Interviewer: The target is an Imm53 family immunity protein from Actinoplanes: MVLPDRVADDYFDYLANWYAAQCDDDWEHEFGIRLQTLDNPGWNLQIDLVGTELEGQVLGMTRRDLEGGGWIVVAADGALFEVSCDPMSLRLAIHEFKQLVESD

The starting binder is a nanobody, numbered sequentially along its chain: EVQLVESGGGLVQAGGSLRLSCVASGINIDDHFMAWYRQPPGNERDWVATIRRGNIEYADSVKGRFTVSRDNAKNTLYLQMNSLEPEDTATYYCWDFRNDIWGQGTLVTVSS

The two are predicted to dock like this:
Amino acid sequence: MVLPDRVADDYFDYLANWYAAQCDDDWEHEFGIRLQTLDNPGWNLQIDLVGTELEGQVLGMTRRDLEGGGWIVVAADGALFEVSCDPMSLRLAIHEFKQLVESD
Amino acid sequence: EVQLVESGGGLVQAGGSLRLSCVASGINIDDHFMAWYRQPPGNERDWVATIRRGNIEYADSVKGRFTVSRDNAKNTLYLQMNSLEPEDTATYYCWDFRNDIWGQGTLVTVSS
């Protein structure tokens, strides 16, 4: 059973809603979101910022070791938000994007 | 499997130059966020320079002396080091942000 507040905290839905908000019959033909697995192993999430309200936002690179041997690296250069993380930290990776969006 | 291998280190006299190479295998690095770090003997690993597409940043201690470049045809990241000083003595590492992987390092020793 999914609680209403738990659905509101669903980071996957957050990405979907943000992506849908960027779609205007132009942006989504050149830009988007890319999520892939890594050989390291882990996840890599890339989100294009060009043409969005986040364009020009800079987030200095950070690398953090996480409890349980996890890791996450995050950066944004004004054109691209990029995060990589260990296999179990995808929610944290999406949370980092949410923080960028909401720090505006 | 993803692997980074640095080379080009060695002994050089102060004021001299070296070019370090970081050859990647198992991935194509042409659009990767990559960095050079160095670890002086008995010290922590320090950031040296970063490349993300066409945006390159340098630590203040090396700006104007070091240059990062990338050769996509050779899948290689370079660090050109000019006007070397004894304080540049360190093991130099390349790092790939996307995969969070490091090379084994290449030692640079700058003598007086």

Designer: All structures and binding outcomes here are computer predictions, not measurements.

Interviewer: Does p.Asp100Ile, in the binder's CDR3, damage binding?

Designer: It does; predicted binding suffers badly. Asp100 forms a salt bridge with target Arg63 and rests against target Trp71. With isoleucine, the model cannot place the binder reliably, perhaps because a branched, greasy side chain suits this partly polar site poorly. The starting design stays.

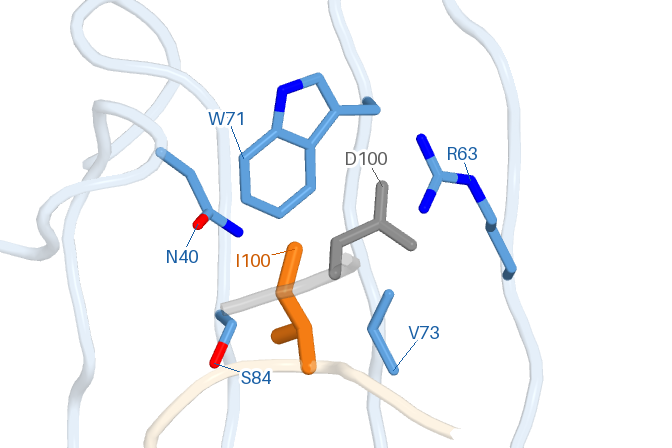
The p.Asp100Ile edit near target Asn40, Arg63 and Trp71, with the old side chain gray, the new one orange and target residues blue. Throughout, dashed lines are the polar contacts of just the one model drawn; the text counts only contacts that most of the models share.

Interviewer: Is the p.Asp100Asn mutant worse at binding than the starting design?

Designer: No, it is predicted to be better, and becomes the best design so far. The Arg63 salt bridge goes, but Asn100 makes a backbone hydrogen bond with target Asn40 and touches target Trp71 and Val73. Binder Trp95 and Trp102 now meet Arg63, and binder Ile101 meets Asn40. The charge is apparently dispensable when the side chain stays small and polar.

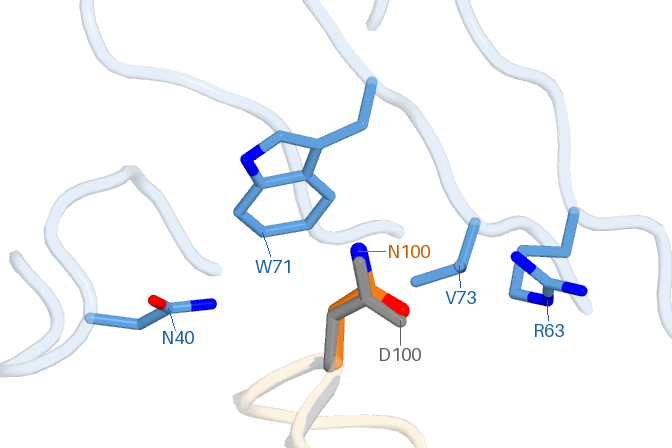
The p.Asp100Asn edit with target Asn40, Arg63, Trp71 and Val73.

Interviewer: I'm worried that adding p.Arg98Gln, also in CDR3, might wreck binding. Should I be?

Designer: Yes, binding is predicted to worsen, so Arg98 stays. Arginine lies against target Leu38 and Asn44 and forms a salt bridge with target Glu82. Glutamine keeps the backbone hydrogen bond to target Ser84, but offers Glu82 only a neutral hydrogen bond and loses that packing. Both reach and charge probably count.

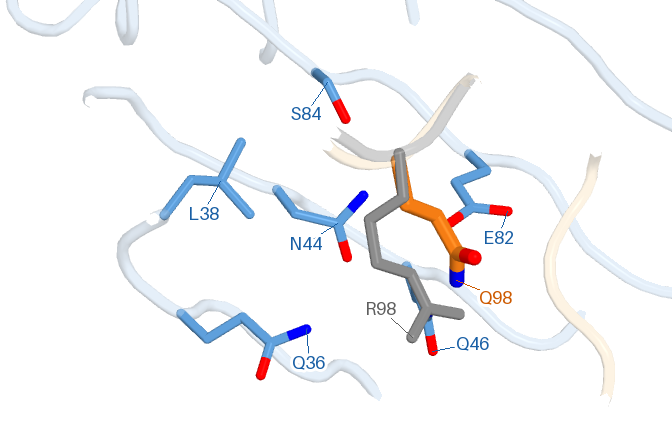
The p.Arg98Gln edit with target Leu38, Asn44, Glu82 and Ser84.

Interviewer: How does p.Phe97Trp, next door, change binding?

Designer: It erodes predicted binding severely, and is dropped. Phe97 sits on the target's strands, against Met61, Val73, Val74, Ala75 and Glu82. Tryptophan keeps all of these but Met61, while binder Asn100 loses target Val73 and binder Trp102 loses target Arg63. The larger ring may push the surrounding loop out of place.

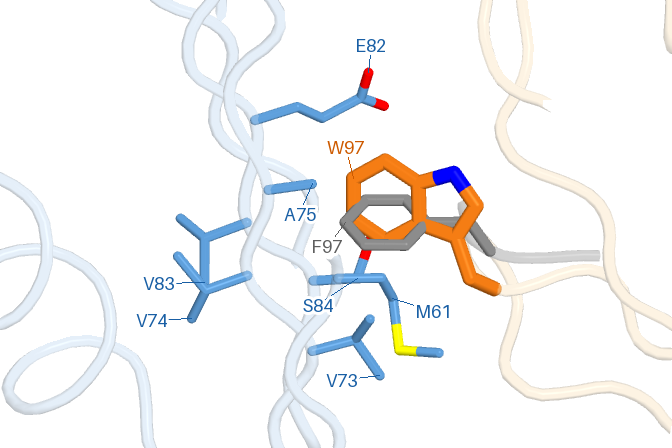
The p.Phe97Trp edit with target Met61, Val73, Val74, Ala75 and Glu82.

Interviewer: Does p.Asn100Phe reduce how well the binder holds on?

Designer: Yes, the predicted hold is greatly reduced, and Asn100 stays. Its contacts with target Asn40, Trp71 and Val73 give way to no dependable binding arrangement at all. An aromatic ring might seem a natural partner for Trp71, but together with isoleucine this suggests the site disfavors hydrophobic bulk.

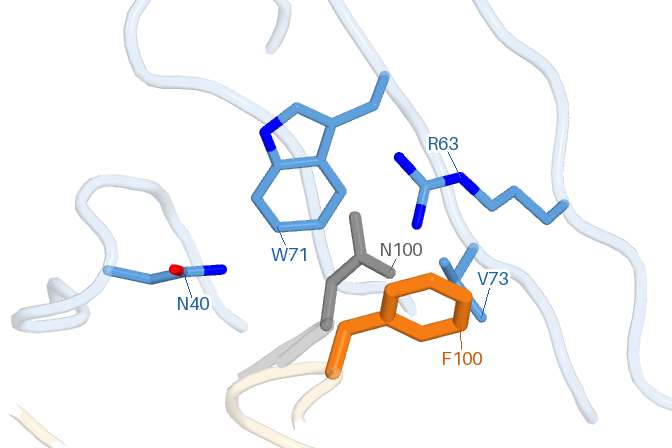
The p.Asn100Phe edit with target Asn40, Arg63, Trp71 and Val73.

Interviewer: Would p.Arg53Thr, in CDR2, bind better or worse than the best design so far?

Designer: Neither; the prediction is about the same, and the edit is not kept. Arg53 forms a salt bridge with target Asp77, whereas threonine makes no lasting contact. That bridge seems to add little, possibly because binder Arg52 can also pair with Asp77.

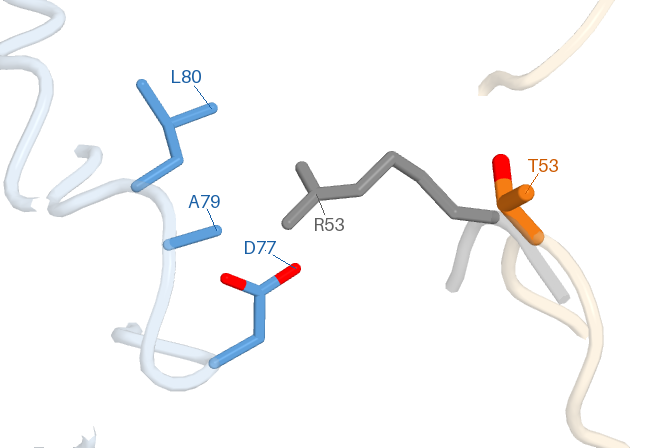
The p.Arg53Thr edit with target Asp77, Ala79 and Leu80.

Interviewer: Does p.Arg53His damage binding?

Designer: It doesn't; predicted binding is stable, and Arg53 remains. Histidine only grazes target Asp77 in place of the salt bridge. Two quite different replacements are tolerated, so this position looks peripheral.

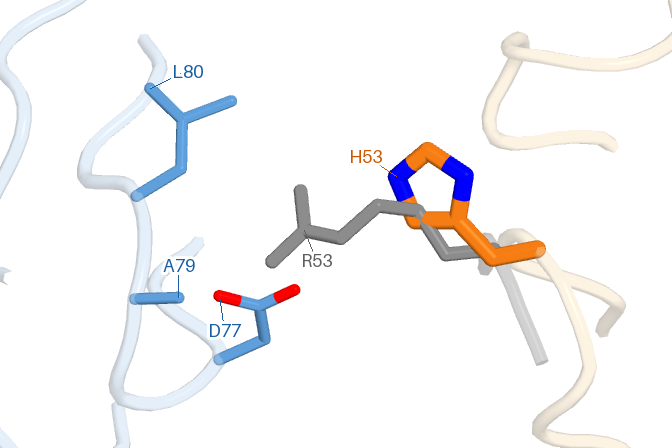
The p.Arg53His edit with target Asp77, Ala79 and Leu80.

Interviewer: Is the CDR2 mutant p.Asn55Tyr worse than the best design so far?

Designer: No, it is predicted to be far better, and the edit is carried forward. Asn55 has no consistent partner, but tyrosine reaches Val58 and Asp77 in the target's loops. Binder Phe33 also leaves target Met61 and gains Ala76, Asp77 and Glu82, while binder Val2 lets go of target Asp39. The ring seems both to add contact and to reseat CDR1.

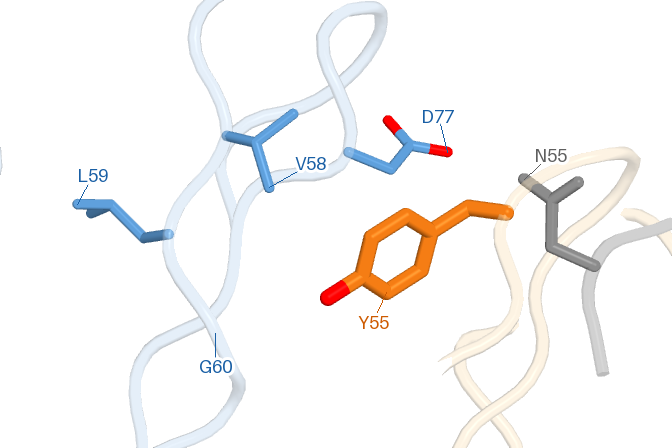
The p.Asn55Tyr edit with target Val58, Leu59, Gly60 and Asp77.

Interviewer: Should I worry about p.Asn99Ser in CDR3?

Designer: No, it seems to leave predicted binding alone, and Asn99 stays. Both residues make a backbone hydrogen bond with target Asn40, which plausibly explains why the change of side chain matters little.

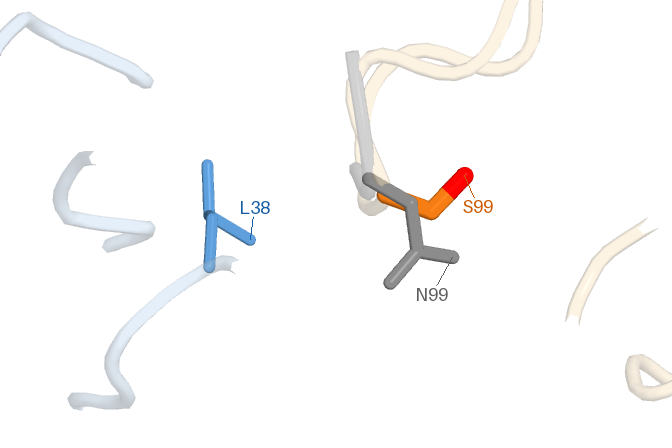
The p.Asn99Ser edit with target Leu38.

Interviewer: Briefly, what does p.Tyr55His do to binding?

Designer: It weakens predicted binding sharply, so Tyr55 stays. Histidine keeps neither target Val58 nor Asp77, and binder Phe33 slips from target Ala76, Asp77 and Glu82 back to Met61. Binder Arg53 regains its bridge to Asp77, without rescuing the mutant. The smaller, more polar ring probably cannot span the same gap.

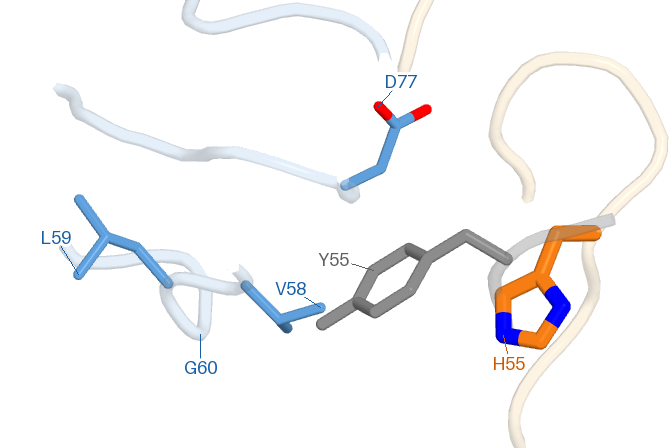
The p.Tyr55His edit with target Val58, Leu59, Gly60 and Asp77.

Interviewer: Do p.Thr50Pro in CDR2, with p.Trp95Met and p.Phe97Thr in CDR3, loosen the binder's hold?

Designer: Yes, the modelled hold is much weaker, and none is kept. Pro50 meets target Met61 more fully than threonine does. But Trp95 covers target Met61 and Val73, whereas Met95 only brushes Arg63 and Val73. Thr97 retains just Met61 and Val73 from phenylalanine's broad footprint, losing the backbone hydrogen bond to target Ser84 too. Thinner central packing is a likely cause, though the edits cannot be judged separately.

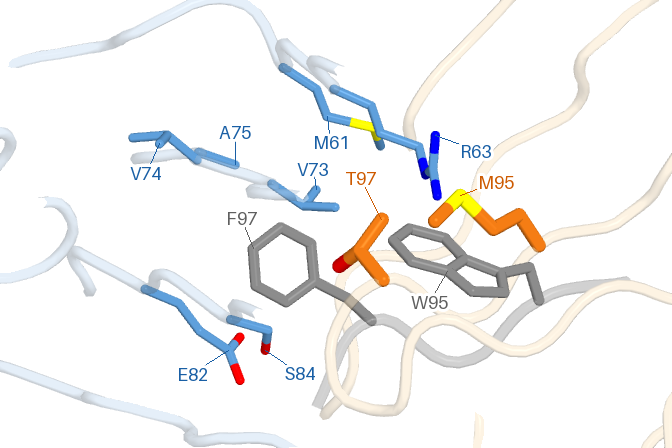
The p.Phe97Thr and p.Trp95Met edits with target Met61, Arg63, Val73, Ala75 and Ser84.

Interviewer: Would p.Tyr55Phe, p.Trp95Leu and p.Phe97Val together bind better or worse?

Designer: Far worse in the prediction, so all are dropped. Phe55 loses target Asp77 and scarcely reaches Val58. Leu95 gives up target Met61 and Val73 for a faint touch on Arg63, and Val97 keeps only Met61 and Val73. Staying hydrophobic is apparently not enough. With three changes at once, I cannot single out tyrosine's missing hydroxyl.

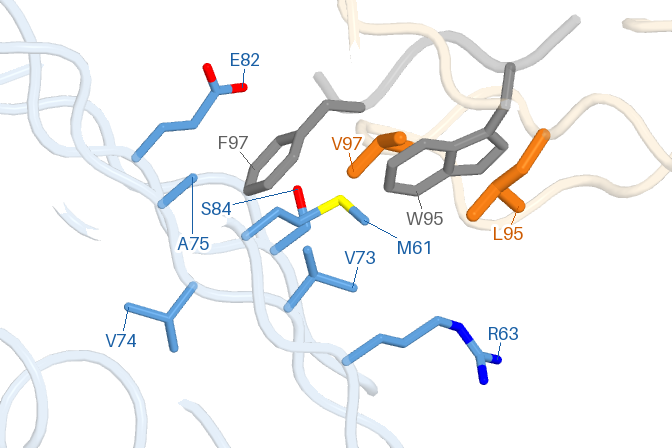
The p.Phe97Val and p.Trp95Leu edits with target Met61, Arg63, Val73, Ala75 and Ser84.

Interviewer: Does p.Tyr55Arg harm binding?

Designer: It does; predicted binding suffers heavily, and Tyr55 stays. Despite the opposite charges, arginine only skims target Asp77, and it loses Val58. Binder Phe33 again retreats to target Met61. As with histidine, this suggests that tyrosine's particular shape supports the neighboring contacts.

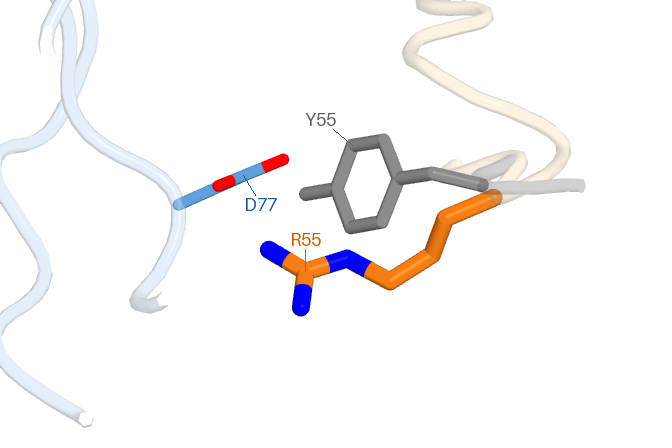
The p.Tyr55Arg edit with target Asp77, the old binder laid onto the new pose.

Interviewer: Is a mutant combining p.Phe33Leu in CDR1 with p.Trp95Phe and p.Asn100Arg worse than the best design so far?

Designer: Yes, it is predicted to be much worse, and is set aside. Beforehand, Phe33 touches target Ala75, Ala76, Asp77 and Glu82, Trp95 covers Met61 and Val73, and Asn100 hydrogen-bonds to Asn40 and Arg63. Afterward there is no trustworthy placement of the binder, so contacts cannot tell us which edit is responsible.

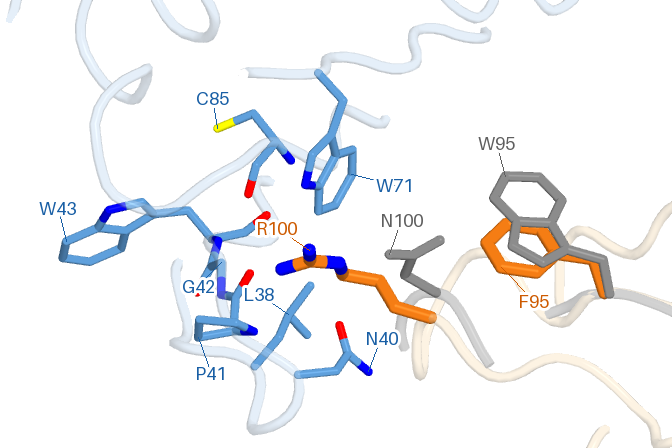
The p.Asn100Arg and p.Trp95Phe edits near target Leu38, Asn40 and Trp71, the mutant laid onto the earlier design's pose.

Interviewer: Should I be worried about p.Phe33Tyr?

Designer: Yes, binding is predicted to worsen greatly, so Phe33 stays. Tyrosine adds hydrogen bonds to the backbone of target Asp77 and Leu80, but loses Ala76. Binder Phe97 also loses its hydrogen bond to target Ser84, as binder Glu57 does to Met61. Accommodating the hydroxyl may cost more elsewhere than its new bonds repay.

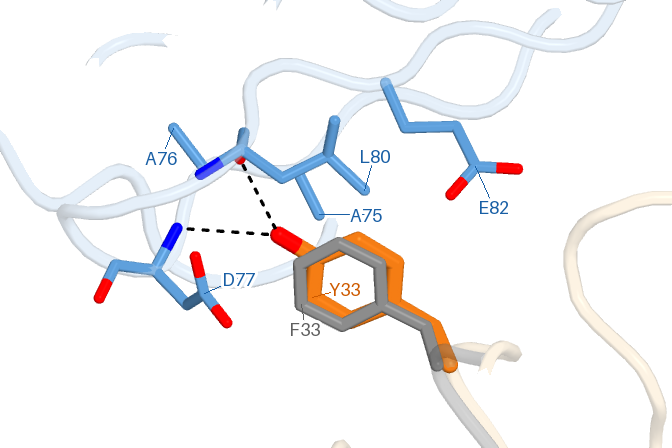
The p.Phe33Tyr edit with target Ala75, Ala76, Asp77, Leu80 and Glu82.

Interviewer: How do p.Arg52Tyr and p.Tyr55Asp in CDR2, plus p.Phe97Val, change binding?

Designer: They erode predicted binding badly, and none is kept. The binder shifts on the target. Position 52 trades its Asp77 salt bridge and Leu80 contact for target Met61 and Ala75. Asp55 leaves target Val58 and Asp77 to hydrogen-bond with the Met61 backbone, and Val97 abandons phenylalanine's site for target Leu38. Several anchors change together, so the blame cannot be divided.

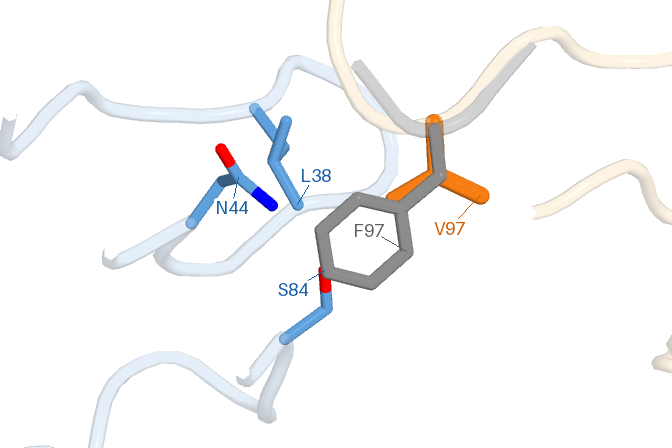
The p.Phe97Val edit with target Leu38, Asn44 and Ser84, the old binder laid onto the new pose.

Interviewer: Do p.Ile29Leu in CDR1, p.Glu57Gly in CDR2 and p.Phe97Met together reduce the hold?

Designer: No, the predicted hold becomes firmer, and all three are carried forward. Position 29 has no stable target contact either way, and Gly57 gives up glutamate's hydrogen bond to the target Met61 backbone. Met97 keeps target Val73, Val74, Ala75, Glu82 and Val83, plus the Ser84 backbone bond. It releases Met61, which binder Ala35 and Thr50 now meet. A long, flexible side chain may fit these strands well, but no edit can take the credit alone. The gain comes despite binder Glu44 nearing the like-charged target Asp65.

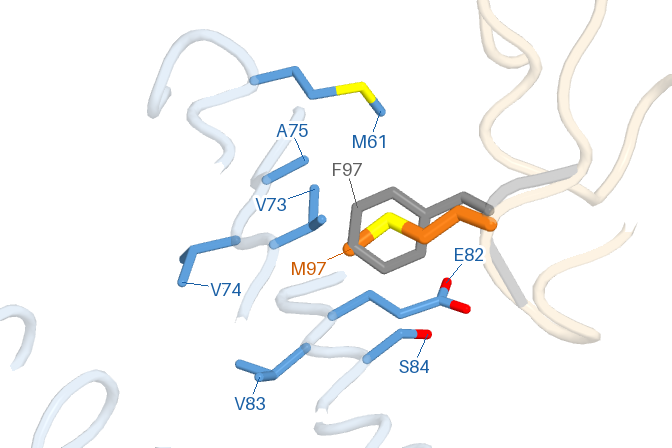
The p.Phe97Met edit with target Met61, Val73, Val74, Ala75, Glu82, Val83 and Ser84.

Interviewer: Would p.Arg52Trp bind better or worse than that design?

Designer: Much worse, by the prediction, so Arg52 stays. Tryptophan touches target Met61, Ala75, Ala76 and Asp77, but sacrifices the Asp77 salt bridge and the Leu80 contact. The binder moves, with its Phe33 sliding toward target Val73, Val74 and Val83. The shift also accompanies the mutant containing Tyr52, so arginine probably helps fix the binder's position.

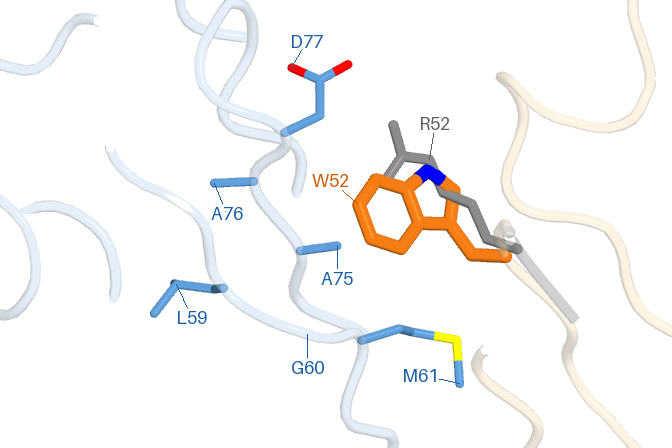
The p.Arg52Trp edit with target Met61, Ala75, Ala76 and Asp77, the old binder laid onto the new pose.

Interviewer: Does p.Asn100Arg on its own damage binding?

Designer: It does; predicted binding drops steeply, and Asn100 stays. Arginine still touches target Trp71 but loses the hydrogen bonds to Asn40. It is probably too long for this site, and its charge may sit poorly near target Arg63.

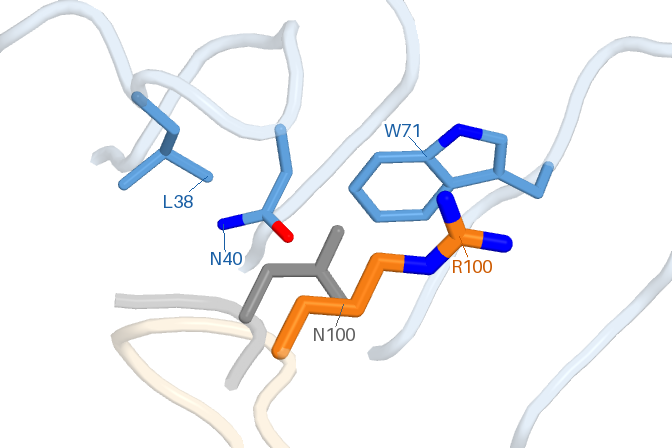
The p.Asn100Arg edit with target Leu38, Asn40 and Trp71.

Interviewer: Which design is best overall?

Designer: The one carrying p.Ile29Leu, p.Asn55Tyr, p.Glu57Gly, p.Phe97Met and p.Asp100Asn. It is predicted to bind far better than the start, with a confidently modelled interface.

Its sequence is: EVQLVESGGGLVQAGGSLRLSCVASGINLDDHFMAWYRQPPGNERDWVATIRRGYIGYADSVKGRFTVSRDNAKNTLYLQMNSLEPEDTATYYCWDMRNNIWGQGTLVTVSS

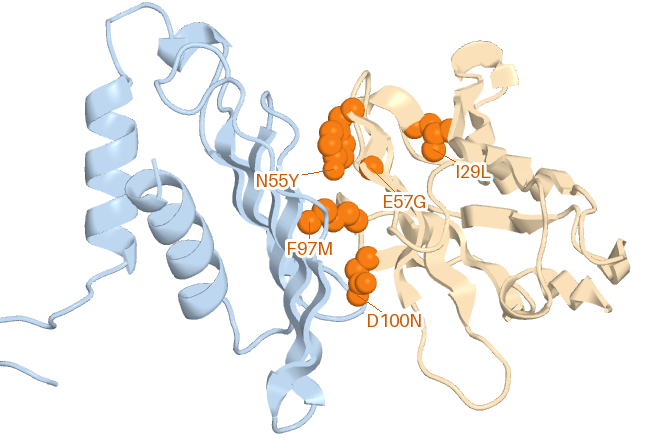
The whole final complex, with the target pale blue, the binder pale orange and side chains that differ from the start as orange spheres.

Interviewer: What does this target want from a binder?

Designer: The predictions favor a hydrophobic center with well-placed polar contacts around it. Binder Trp95 covers target Met61 and Val73, with Ala35, Tyr37, Trp47 and Thr50 also surrounding Met61. Binder position 97 suits methionine or phenylalanine, lying across target Val73 to Ala75 and Glu82 to Val83.

Around target Asp77, they favor binder Phe33 without a hydroxyl, Tyr55 reaching to target Val58, and Arg52 making a salt bridge. Binder Arg98 supplies a second bridge, to target Glu82. Binder position 100 suits a small, neutral, polar side chain that hydrogen-bonds to target Asn40. Positions 53 and 99 tolerate the replacements tried.

The predictions argue against tryptophan at binder positions 52 and 97, histidine or arginine at 55, glutamine at 98, and greasy or long side chains at 100. Shrinking 95 and 97 together also fares poorly, though only seen alongside other edits. A new hydrogen bond or a bigger ring seems to help only when the neighboring anchors stay well seated.